# Antibody Fv substitutions against a NifU C-terminal domain protein

The target was the NIF system FeS cluster assembly NifU C-terminal domain-containing protein from Candidatus Babeliales.

Target sequence: MGLVDNNQLLVQVRQELEQMQPYVQSHGGEIELVCVKDYNVVIRLKGACDTCPLSFYTVTFGLEQRLQKTINPAIRIIVED

Starting Fv, numbered sequentially along each chain: VH: QVQLQESGPGLVKPSETLSVTCTVSGGSISSRDYFWGWIRQPPGKGLEWIGSILAGEKPKYNPSLKSRVTISVDTSKNQFSLKLSSVTAADTAVYYCARMGVKDEDDGIPILIPVFDHWGQGTLVTVSS VL: DIQMTQSPSTLSASVGDSVTITCRASQSISNNLAWYQQKPGKAPKLLIYKASTLHSGVPSRFSGSGSGTEFTLTISSLQPDDFATYYCQQYYSWPATFGQGTKLEIK

Folding the sequences together gives this model.
């Protein structure tokens, strides 16, 4: 339950993700946006992101914090296998 | 001013489970701002990372210990705990809890540097018959 | 796992000296390297991260350098408080691993 405009949220999340990609890619990883459901932003990590602590922490800390500040504080990052 | 303090039995018999609890004050472990970790140091030897946990996520464990280690969180007490099963004399060590993370930015992007900036005082756990 | 090897294992020096401790990684870790100081009976204290960034409150006589596989910690104008054991730590790949330590002793 909850009123979520998934199309608008998806556009905003995609824009913020594109700003993060160069940083993650410089560490050998890649973030793939899978979907946005309610305020859960589902992503897939590729390359070195599974084994690189910095890339993992950037996704868990940096992206989530950025999305919460710029879009909506209810956003949570969910990492899909 | 975050502070961490380890507590638990200082003596454990071989084959039993070692248990240490870290109490955090001056900060919340339910926050997703920092990770919380366990590091151990056998007497006179170096440091070994055991594992780390972020509230709401699965712990990350050192593969060398993964089959025997469990890290858990009790948010109501602001504590996180370590259990290490089937111990031997090789598990005798000072056990430290620590906060993992230094906040930083890279080109405007918030990042968390995964280093241990606040440590508990450590507690010696001896495995002895 | 990434192995971190420190040299020397023990170093003797006098107050006022400059010393350098080396840490080598078994593979490139870029600048994902931290240094810690530990005194007997105490927990380690973070000195440097990102190979060369001083942590808050660390005196400027400590400096770090290096990238890739070779890293150094330099302590200029040694003070009595600096005699301790120093550890490097990589955070490039899980599991996080530490060097075996370098003990800095008073000559």
């Amino acid at each position: 339950m909850g009123l979520v405009d998934n199309n608008q949220l998806l556009v905003q999340v995609r824009q913020e993700l594109e700003q993060m990609q160069p940083y993650v890619q410089s560490h050998g990883g890649e973030i793939e946006l899978v979907c946005v459901k309610d305020y859960n932003v589902v992503i897939r990590l590729k390359g070195a992101c599974d084994t690189c602590p910095l890339s993992f922490y950037t996704v868990t800390f940096g992206l989530e914090q950025r999305l919460q500040k710029t879009i909506n504080p209810a956003i949570r990052i969910i990492v899909e296998d | 001013q975050v502070q961490l303090q380890e507590s638990g039995p200082g003596l454990v018999k071989p084959s039993e489970t070692l248990s240490v609890t870290c109490t955090v004050s001056g900060g919340s472990i339910s926050s997703r701002d920092y990770f919380w970790g366990w590091i151990r140091q056998p007497p006179g030897k170096g440091l070994e990372w055991i594992g780390s946990i972020l509230a709401g996520e699965k712990p990350k464990y050192n593969p060398s210990l993964k089959s025997r280690v469990t890290i858990s969180v009790d948010t109501s007490k602001n504590q996180f705990s370590l259990k290490l099963s089937s111990v031997t004399a090789a598990d005798t060590a000072v056990y430290y809890c620590a906060r993992m993370g230094v906040k930083d930015e890279d080109d405007g992007i918030p990042i968390l540097i995964p280093v241990f900036d606040h440590w508990g005082q450590g507690t010696l756990v001896t495995v002895s018959s | 796992d990434i192995q971190m090897t420190q040299s020397p294992s023990t170093l003797s020096a006098s107050v006022g000296d400059s010393v350098t401790i080396t840490c080598r990684a078994s593979q490139s870790i870029s600048n994902n390297l931290a240094w810690y100081q530990q005194k007997p009976g105490k927990a380690p204290k973070l000195l440097i991260y990102k190979a060369s960034t001083l942590h808050s409150g660390v005196p400027s006589r400590f400096s770090g350098s290096g990238s890739g596989t070779e890293f150094t910690l330099t302590i200029s104008s040694l003070q009595p408080d600096d005699f301790a054991t120093y550890y490097c730590q990589q955070y490039y790949s899980w599991p996080a691993t530490f060097g075996q330590g370098t003990k800095l002793e008073i000559k």

All structures and binding effects here were predicted computationally, and none was measured.

## Mutant 1

Following heavy-chain R32H + D33I + P110Y, the target was predicted to be bound far worse than by the starting design. Arg32 had formed a salt bridge with target Glu64, Asp33 had hydrogen-bonded to target Gln65, and Pro110 had grazed target Phe61 and Gly62. The mutant could not be placed reliably, so losing those polar contacts was only a possible cause.

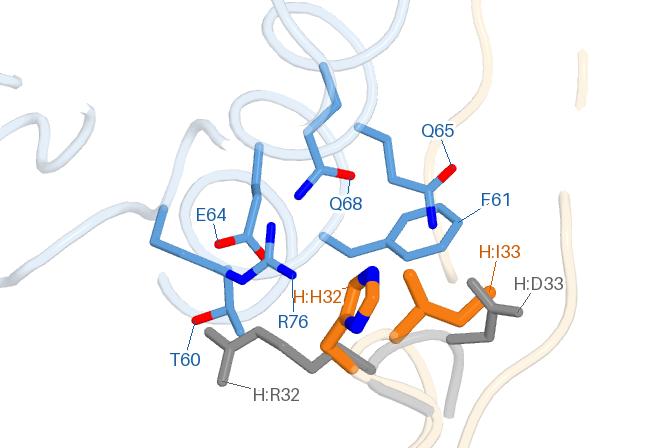
Heavy-chain R32H + D33I overlaid on the earlier pose near target Glu64 and Gln65, with old side chains gray, new ones orange and target residues blue. The close-ups each come from a single predicted structure, whose polar contacts are dashed; the description keeps to bonds found in a majority of the models.

## Mutant 2

Predicted affinity after light-chain S93L was reduced. Ser93, in CDR-L3, had only brushed target Thr51 and Pro53. Leucine may have been too bulky, but no dependable pose emerged to show this.

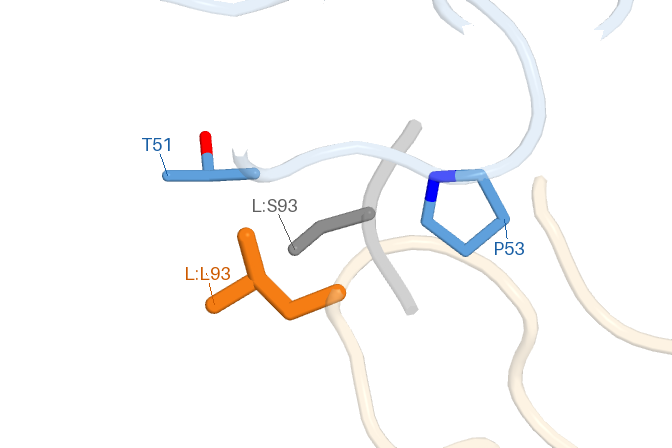
Light-chain S93L beside target Thr51 and Pro53.

## Mutant 3

Heavy-chain E57L + D106E with light-chain A96L boosted predicted affinity. In CDR-H2, Glu57 had scarcely reached target Ile77, whereas Leu57 packed against the hydrophobic strand residues Ile78 and Val79. The longer Glu106 hydrogen-bonded to target Tyr23, where aspartate had only packed. Leu96 reached target Pro53, while alanine had made no stable contact. Any of these could have helped, and all three entered the running best.

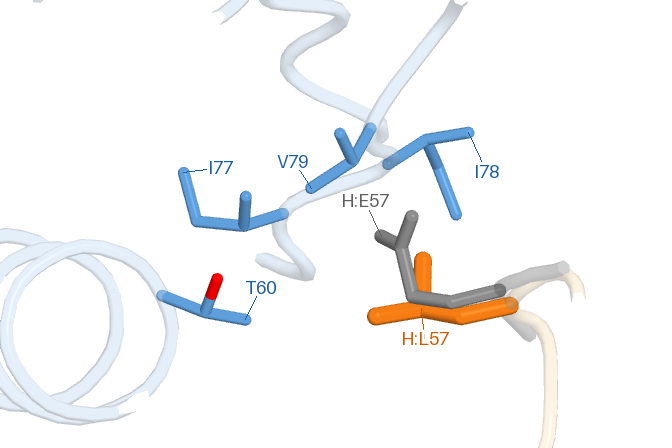
Heavy-chain E57L near target Ile77, Ile78 and Val79, with the old binder overlaid on the new pose.

## Mutant 4

Carrying heavy-chain R32F + L57F + K103S, the binder fell far short of the running best in predicted binding. Arg32 had engaged target Glu64, Arg76 and the Ile77 backbone, Leu57 had covered target Ile78 and Val79, and Lys103 had lain against target Phe61. With no trustworthy new pose, the loss could not be apportioned.

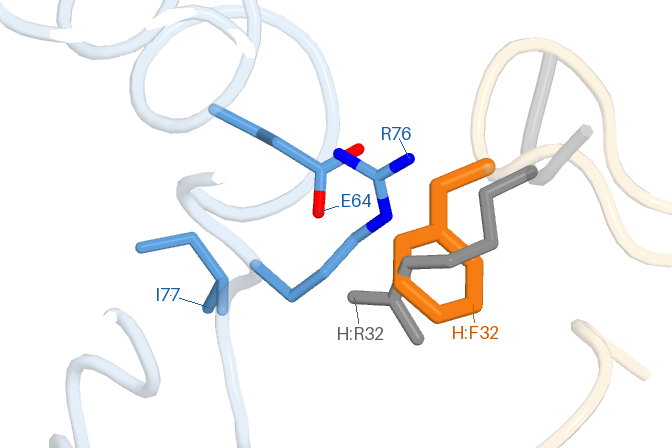
Heavy-chain R32F with target Glu64, Arg76 and Ile77.

## Mutant 5

Taken on its own, light-chain Y91F appeared binding-neutral in the model. Both rings packed against target Leu54, suggesting that the hydroxyl added little. Tyr91 was retained.

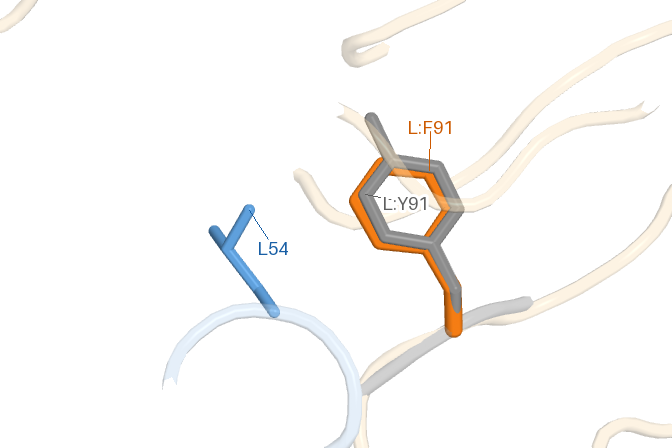
Light-chain Y91F beside target Leu54.

## Mutant 6

With heavy-chain F35Y + K103P and light-chain W94Y, the target was expected to be bound worse than by the running best. Tyr35 kept its packing on target Tyr57, adding Phe56 and a hydrogen bond to Thr60, but Pro103 lost target Phe61. Tyr94 hydrogen-bonded to target Thr51 and Tyr57, yet lacked tryptophan's Phe56 packing and its bond to the Asp50 backbone. The new bonds apparently did not offset the losses.

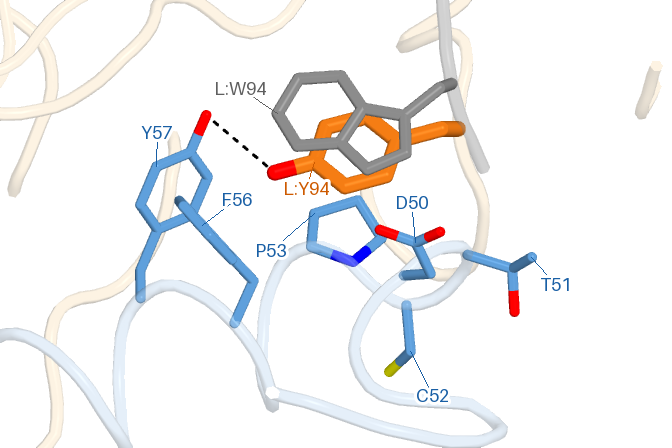
Light-chain W94Y among target Asp50, Thr51, Pro53, Phe56 and Tyr57.

## Mutant 7

Computed affinity after heavy-chain M100D was greatly improved. Met100, in CDR-H3, had simply packed against target Tyr57. Aspartate kept that contact and added a hydrogen bond, a natural pairing of carboxylate and tyrosine hydroxyl. Heavy-chain Phe35, Leu57 and Leu112 also gained contacts with target Phe56, Thr60 and Tyr57, respectively, suggesting a closer fit along this helix. This mutant became the running best.

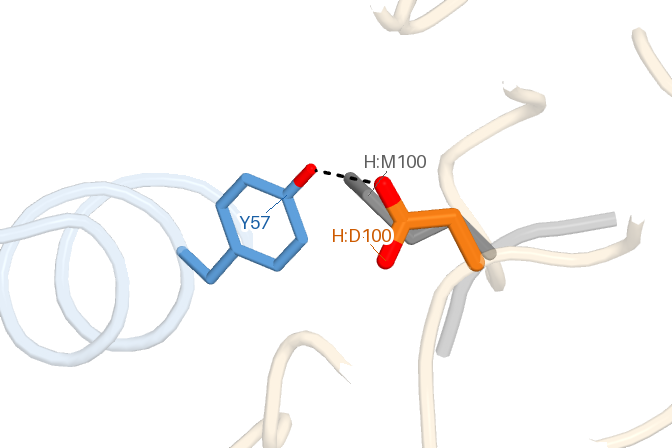
Heavy-chain M100D beside target Tyr57.

## Mutant 8

The heavy-chain I109K substitution left predicted affinity about the same. Lysine packed against target Tyr23 as isoleucine had, presumably through its aliphatic stem. Heavy-chain Glu106 lost its bond to Tyr23 and heavy-chain Leu57 left target Thr60, at no evident net cost. Ile109 was kept.

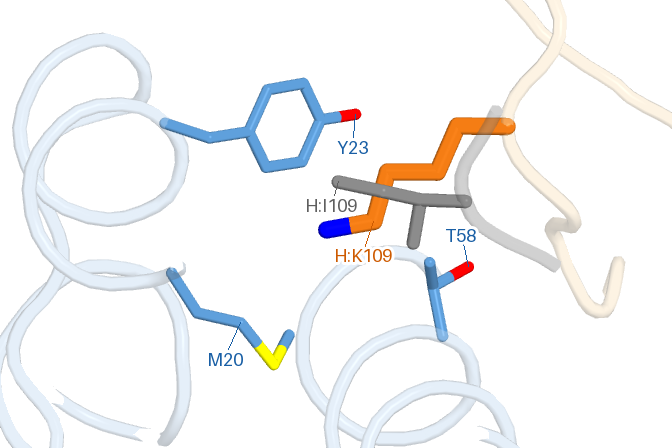
Heavy-chain I109K with target Met20, Tyr23 and Thr58.

## Mutant 9

The binder bearing heavy-chain S52R + L112W and light-chain L96F underperformed the running best in predicted binding. Arg52, like serine, only skimmed the target, and Phe96 stayed on target Pro53. Trp112 extended leucine's contacts with target Tyr57 and Phe61 to Thr58, Gly62 and Gln65. However, heavy-chain Leu57 lost target Thr60 and Ile78, and heavy-chain Lys60 lost target Phe56. The added bulk may have displaced CDR-H2.

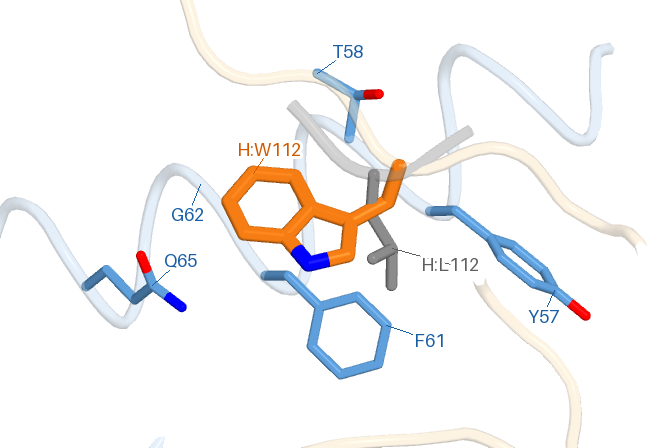
Heavy-chain L112W with target Tyr57, Thr58, Phe61, Gly62 and Gln65.

## Mutant 10

In isolation, heavy-chain D100L appeared to disfavor binding in the model. Leucine packed against target Tyr57 but could not hydrogen-bond to it, and heavy-chain Leu57 lost target Thr60. Heavy-chain Ser52 picked up a bond to Tyr57, apparently without compensating. As with methionine, packing alone at position 100 seemed less useful than packing plus a polar bond.

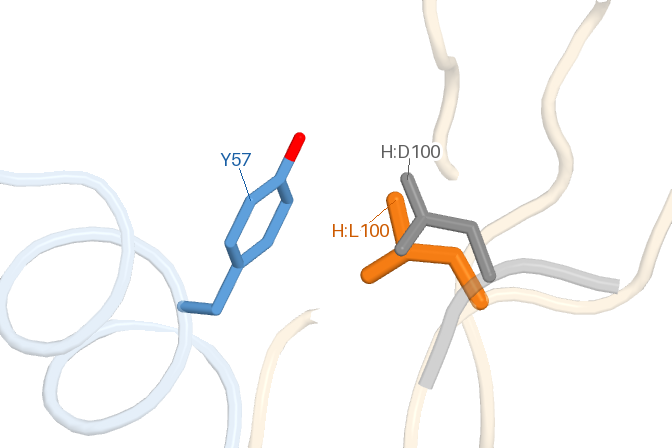
Heavy-chain D100L beside target Tyr57.

## Mutant 11

Following heavy-chain K103P + L112M and light-chain L96F, the target was predicted to be bound less well than by the running best. Pro103 kept little of lysine's contact with target Phe61. Met112 preserved leucine's packing and added a backbone hydrogen bond to target Thr58, while Phe96 remained on target Pro53. Elsewhere, heavy-chain Leu57 and light-chain Tyr91 and Trp94 lost target Ile78, Leu54 and Asp50, respectively. These scattered losses may have outweighed the gain.

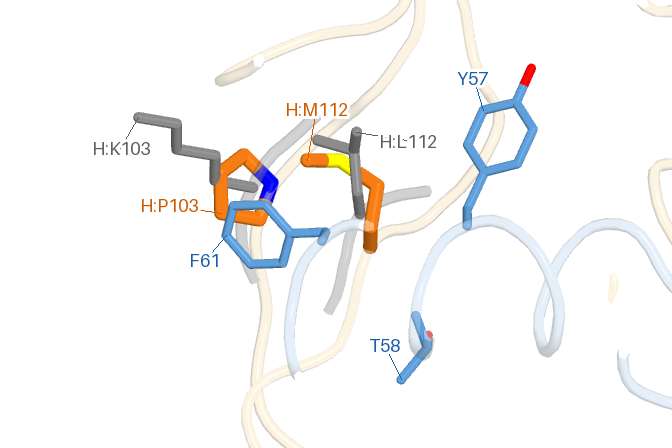
Heavy-chain L112M + K103P with target Tyr57, Thr58 and Phe61.

## Mutant 12

Modelled affinity after heavy-chain S52I + K103I + I109F was sharply reduced. Ile52 remained marginal at target Tyr57, and Ile103 still packed against target Phe61. Phe109 moved from target Tyr23 to Met20 and Thr58, and light-chain Tyr91 lost target Leu54. These shifts did not fully explain so large a drop.

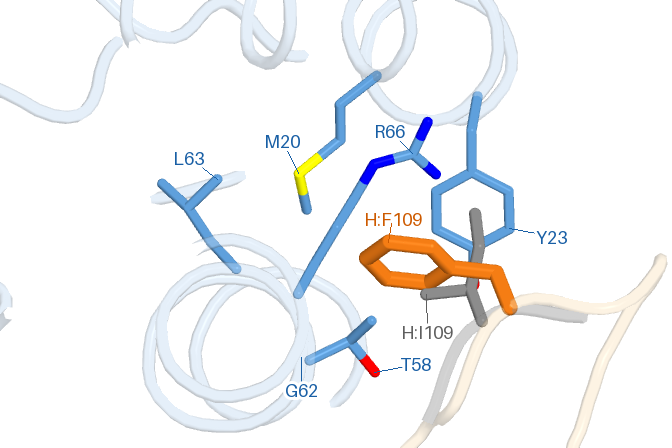
Heavy-chain I109F with target Met20, Tyr23 and Thr58.

## Mutant 13

Heavy-chain I113M + P114F with light-chain Y91W severely compromised predicted affinity. All three positions lost touch with target Leu54, although Phe114 kept proline's contacts with target Pro53 and Tyr57. Target Tyr57 also lost its bond to heavy-chain Asp100 and its packing with heavy-chain Phe35. The larger rings may have crowded this part of the interface.

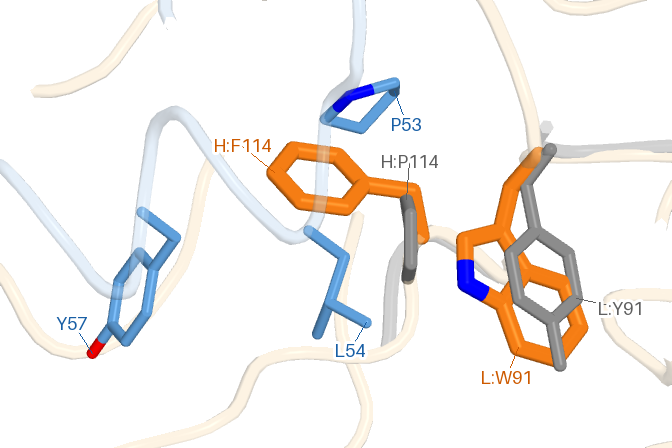
Heavy-chain P114F and light-chain Y91W near target Pro53, Leu54 and Tyr57, with the old binder overlaid on the new pose.

## Mutant 14

Carrying heavy-chain R32G, the binder trailed the running best in predicted binding. Arginine had reached from CDR-H1 to form a salt bridge with target Glu64, bond to the Ile77 backbone and pack against Arg76. Glycine merely grazed target Phe61 and Glu64, and heavy-chain Glu106 lost its bond to target Tyr23. Arginine's contacts therefore seemed worth its proximity to the like-charged Arg76.

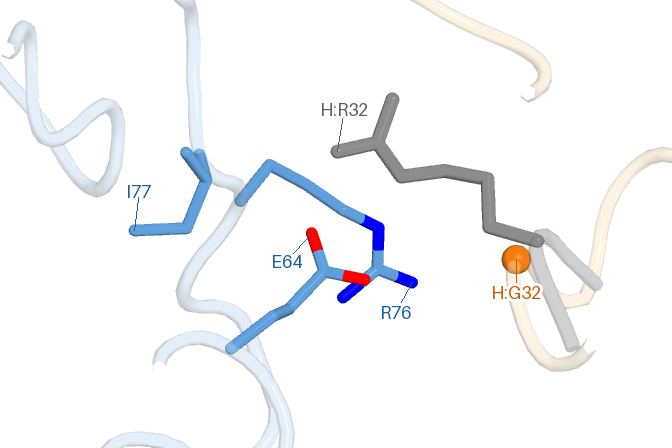
Heavy-chain R32G with target Glu64, Arg76 and Ile77.

## Mutant 15

Taken together, heavy-chain L57F + D100S and light-chain Y91M appeared to disfavor binding strongly in the model. Phe57 traded target Ile78 for Ile77, Met91 only brushed target Pro53 and Leu54, and heavy-chain Arg32 left target Arg76. Ser100 lacked aspartate's charge but still hydrogen-bonded to target Tyr57, so that bond did not guarantee a good outcome. No single cause could be separated.

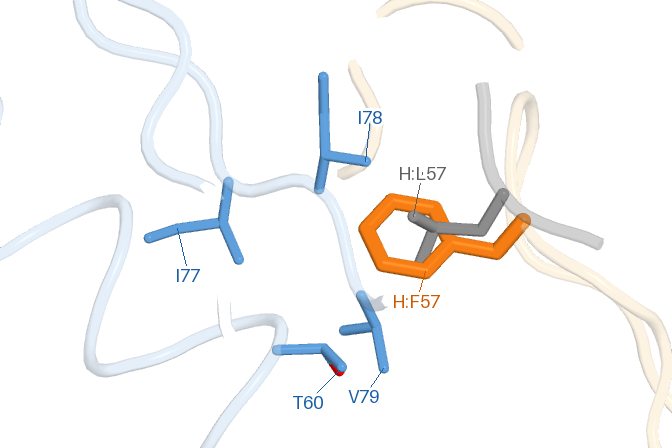
Heavy-chain L57F with target Thr60, Ile77, Ile78 and Val79.

## Mutant 16

After heavy-chain L57T + K60Y + D104E, the target was expected to be bound worse than by the running best. The smaller Thr57 gave up packing on target Thr60, Ile78 and Val79. Tyr60 kept target Phe56 but could not replace lysine's salt bridge with Asp50, which also lost its bond to light-chain Trp94. Neither acid at position 104 made stable contact, making the CDR-H2 changes the likelier causes.

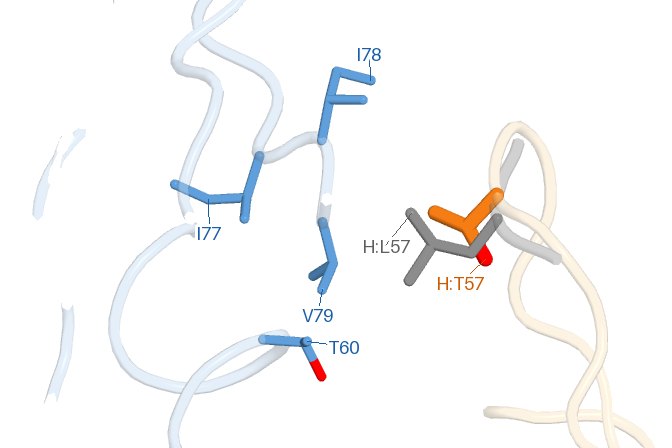
Heavy-chain L57T with target Thr60, Ile77, Ile78 and Val79.

## Mutant 17

Predicted affinity after heavy-chain R32T + K58T + D107E was much lower. Thr32 hydrogen-bonded to target Glu64 but lost the salt bridge and the contacts with Arg76 and Ile77. Thr58 lost lysine's salt bridge with target Asp81, while Glu107 gained only a glancing contact with target Tyr23. Removing two charge pairs plausibly drove the decline.

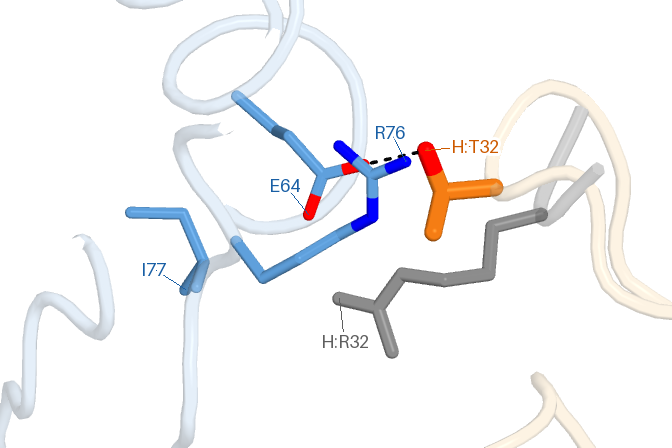
Heavy-chain R32T with target Glu64, Arg76 and Ile77.

## Mutant 18

The light-chain Y92N substitution essentially spared predicted affinity. Both residues only skirted target Thr51, Cys52 and Pro53, suggesting that the ring mattered little. Tyr92 was retained.

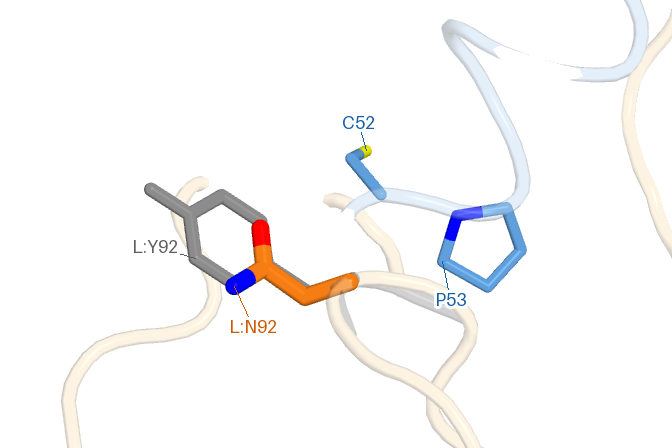
Light-chain Y92N beside target Cys52 and Pro53.

## The final design and what the target wants

Mutant 7 was the overall best, carrying heavy-chain E57L + M100D + D106E and light-chain A96L. It was predicted to bind far better than the starting design, with moderate confidence in the modelled interface.

Final sequence: VH: QVQLQESGPGLVKPSETLSVTCTVSGGSISSRDYFWGWIRQPPGKGLEWIGSILAGLKPKYNPSLKSRVTISVDTSKNQFSLKLSSVTAADTAVYYCARDGVKDEEDGIPILIPVFDHWGQGTLVTVSS VL: DIQMTQSPSTLSASVGDSVTITCRASQSISNNLAWYQQKPGKAPKLLIYKASTLHSGVPSRFSGSGSGTEFTLTISSLQPDDFATYYCQQYYSWPLTFGQGTKLEIK

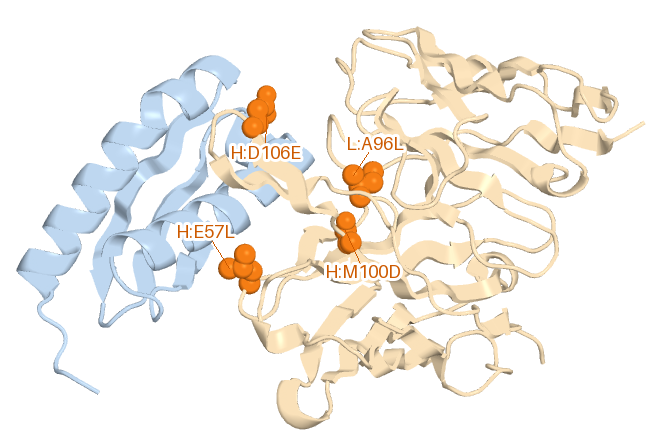
The final complex, with the target pale blue, the binder pale orange and side chains that differ from the start as orange spheres.

The predictions favored a polar partner for target Tyr57, surrounded by hydrophobic packing. Heavy-chain Asp100 was the clearest gain, beating both methionine and leucine. Around it, heavy-chain Phe35, Lys103, Leu112 and Pro114 and light-chain Tyr91, Trp94 and Leu96 covered target Pro53, Leu54, Phe56, Tyr57 and Phe61. Heavy-chain Leu57 offered a medium-sized aliphatic side chain to target Ile78 and Val79, while heavy-chain Glu106 and Ile109 met target Tyr23.

They also favored long basic side chains opposite the target's acids: heavy-chain Arg32 for Glu64, Lys58 for Asp81 and Lys60 for Asp50. Only Arg32 was tested alone.

Light-chain Y91F and Y92N and heavy-chain I109K were each tolerated. The predictions argued against leucine at light-chain 93, removing the salt bridges, and losing the polar group at heavy-chain 100. They also cautioned against proline at heavy-chain 103 and bulky aromatics at heavy-chain 57, 109, 112 or 114, although those were tried only in combinations.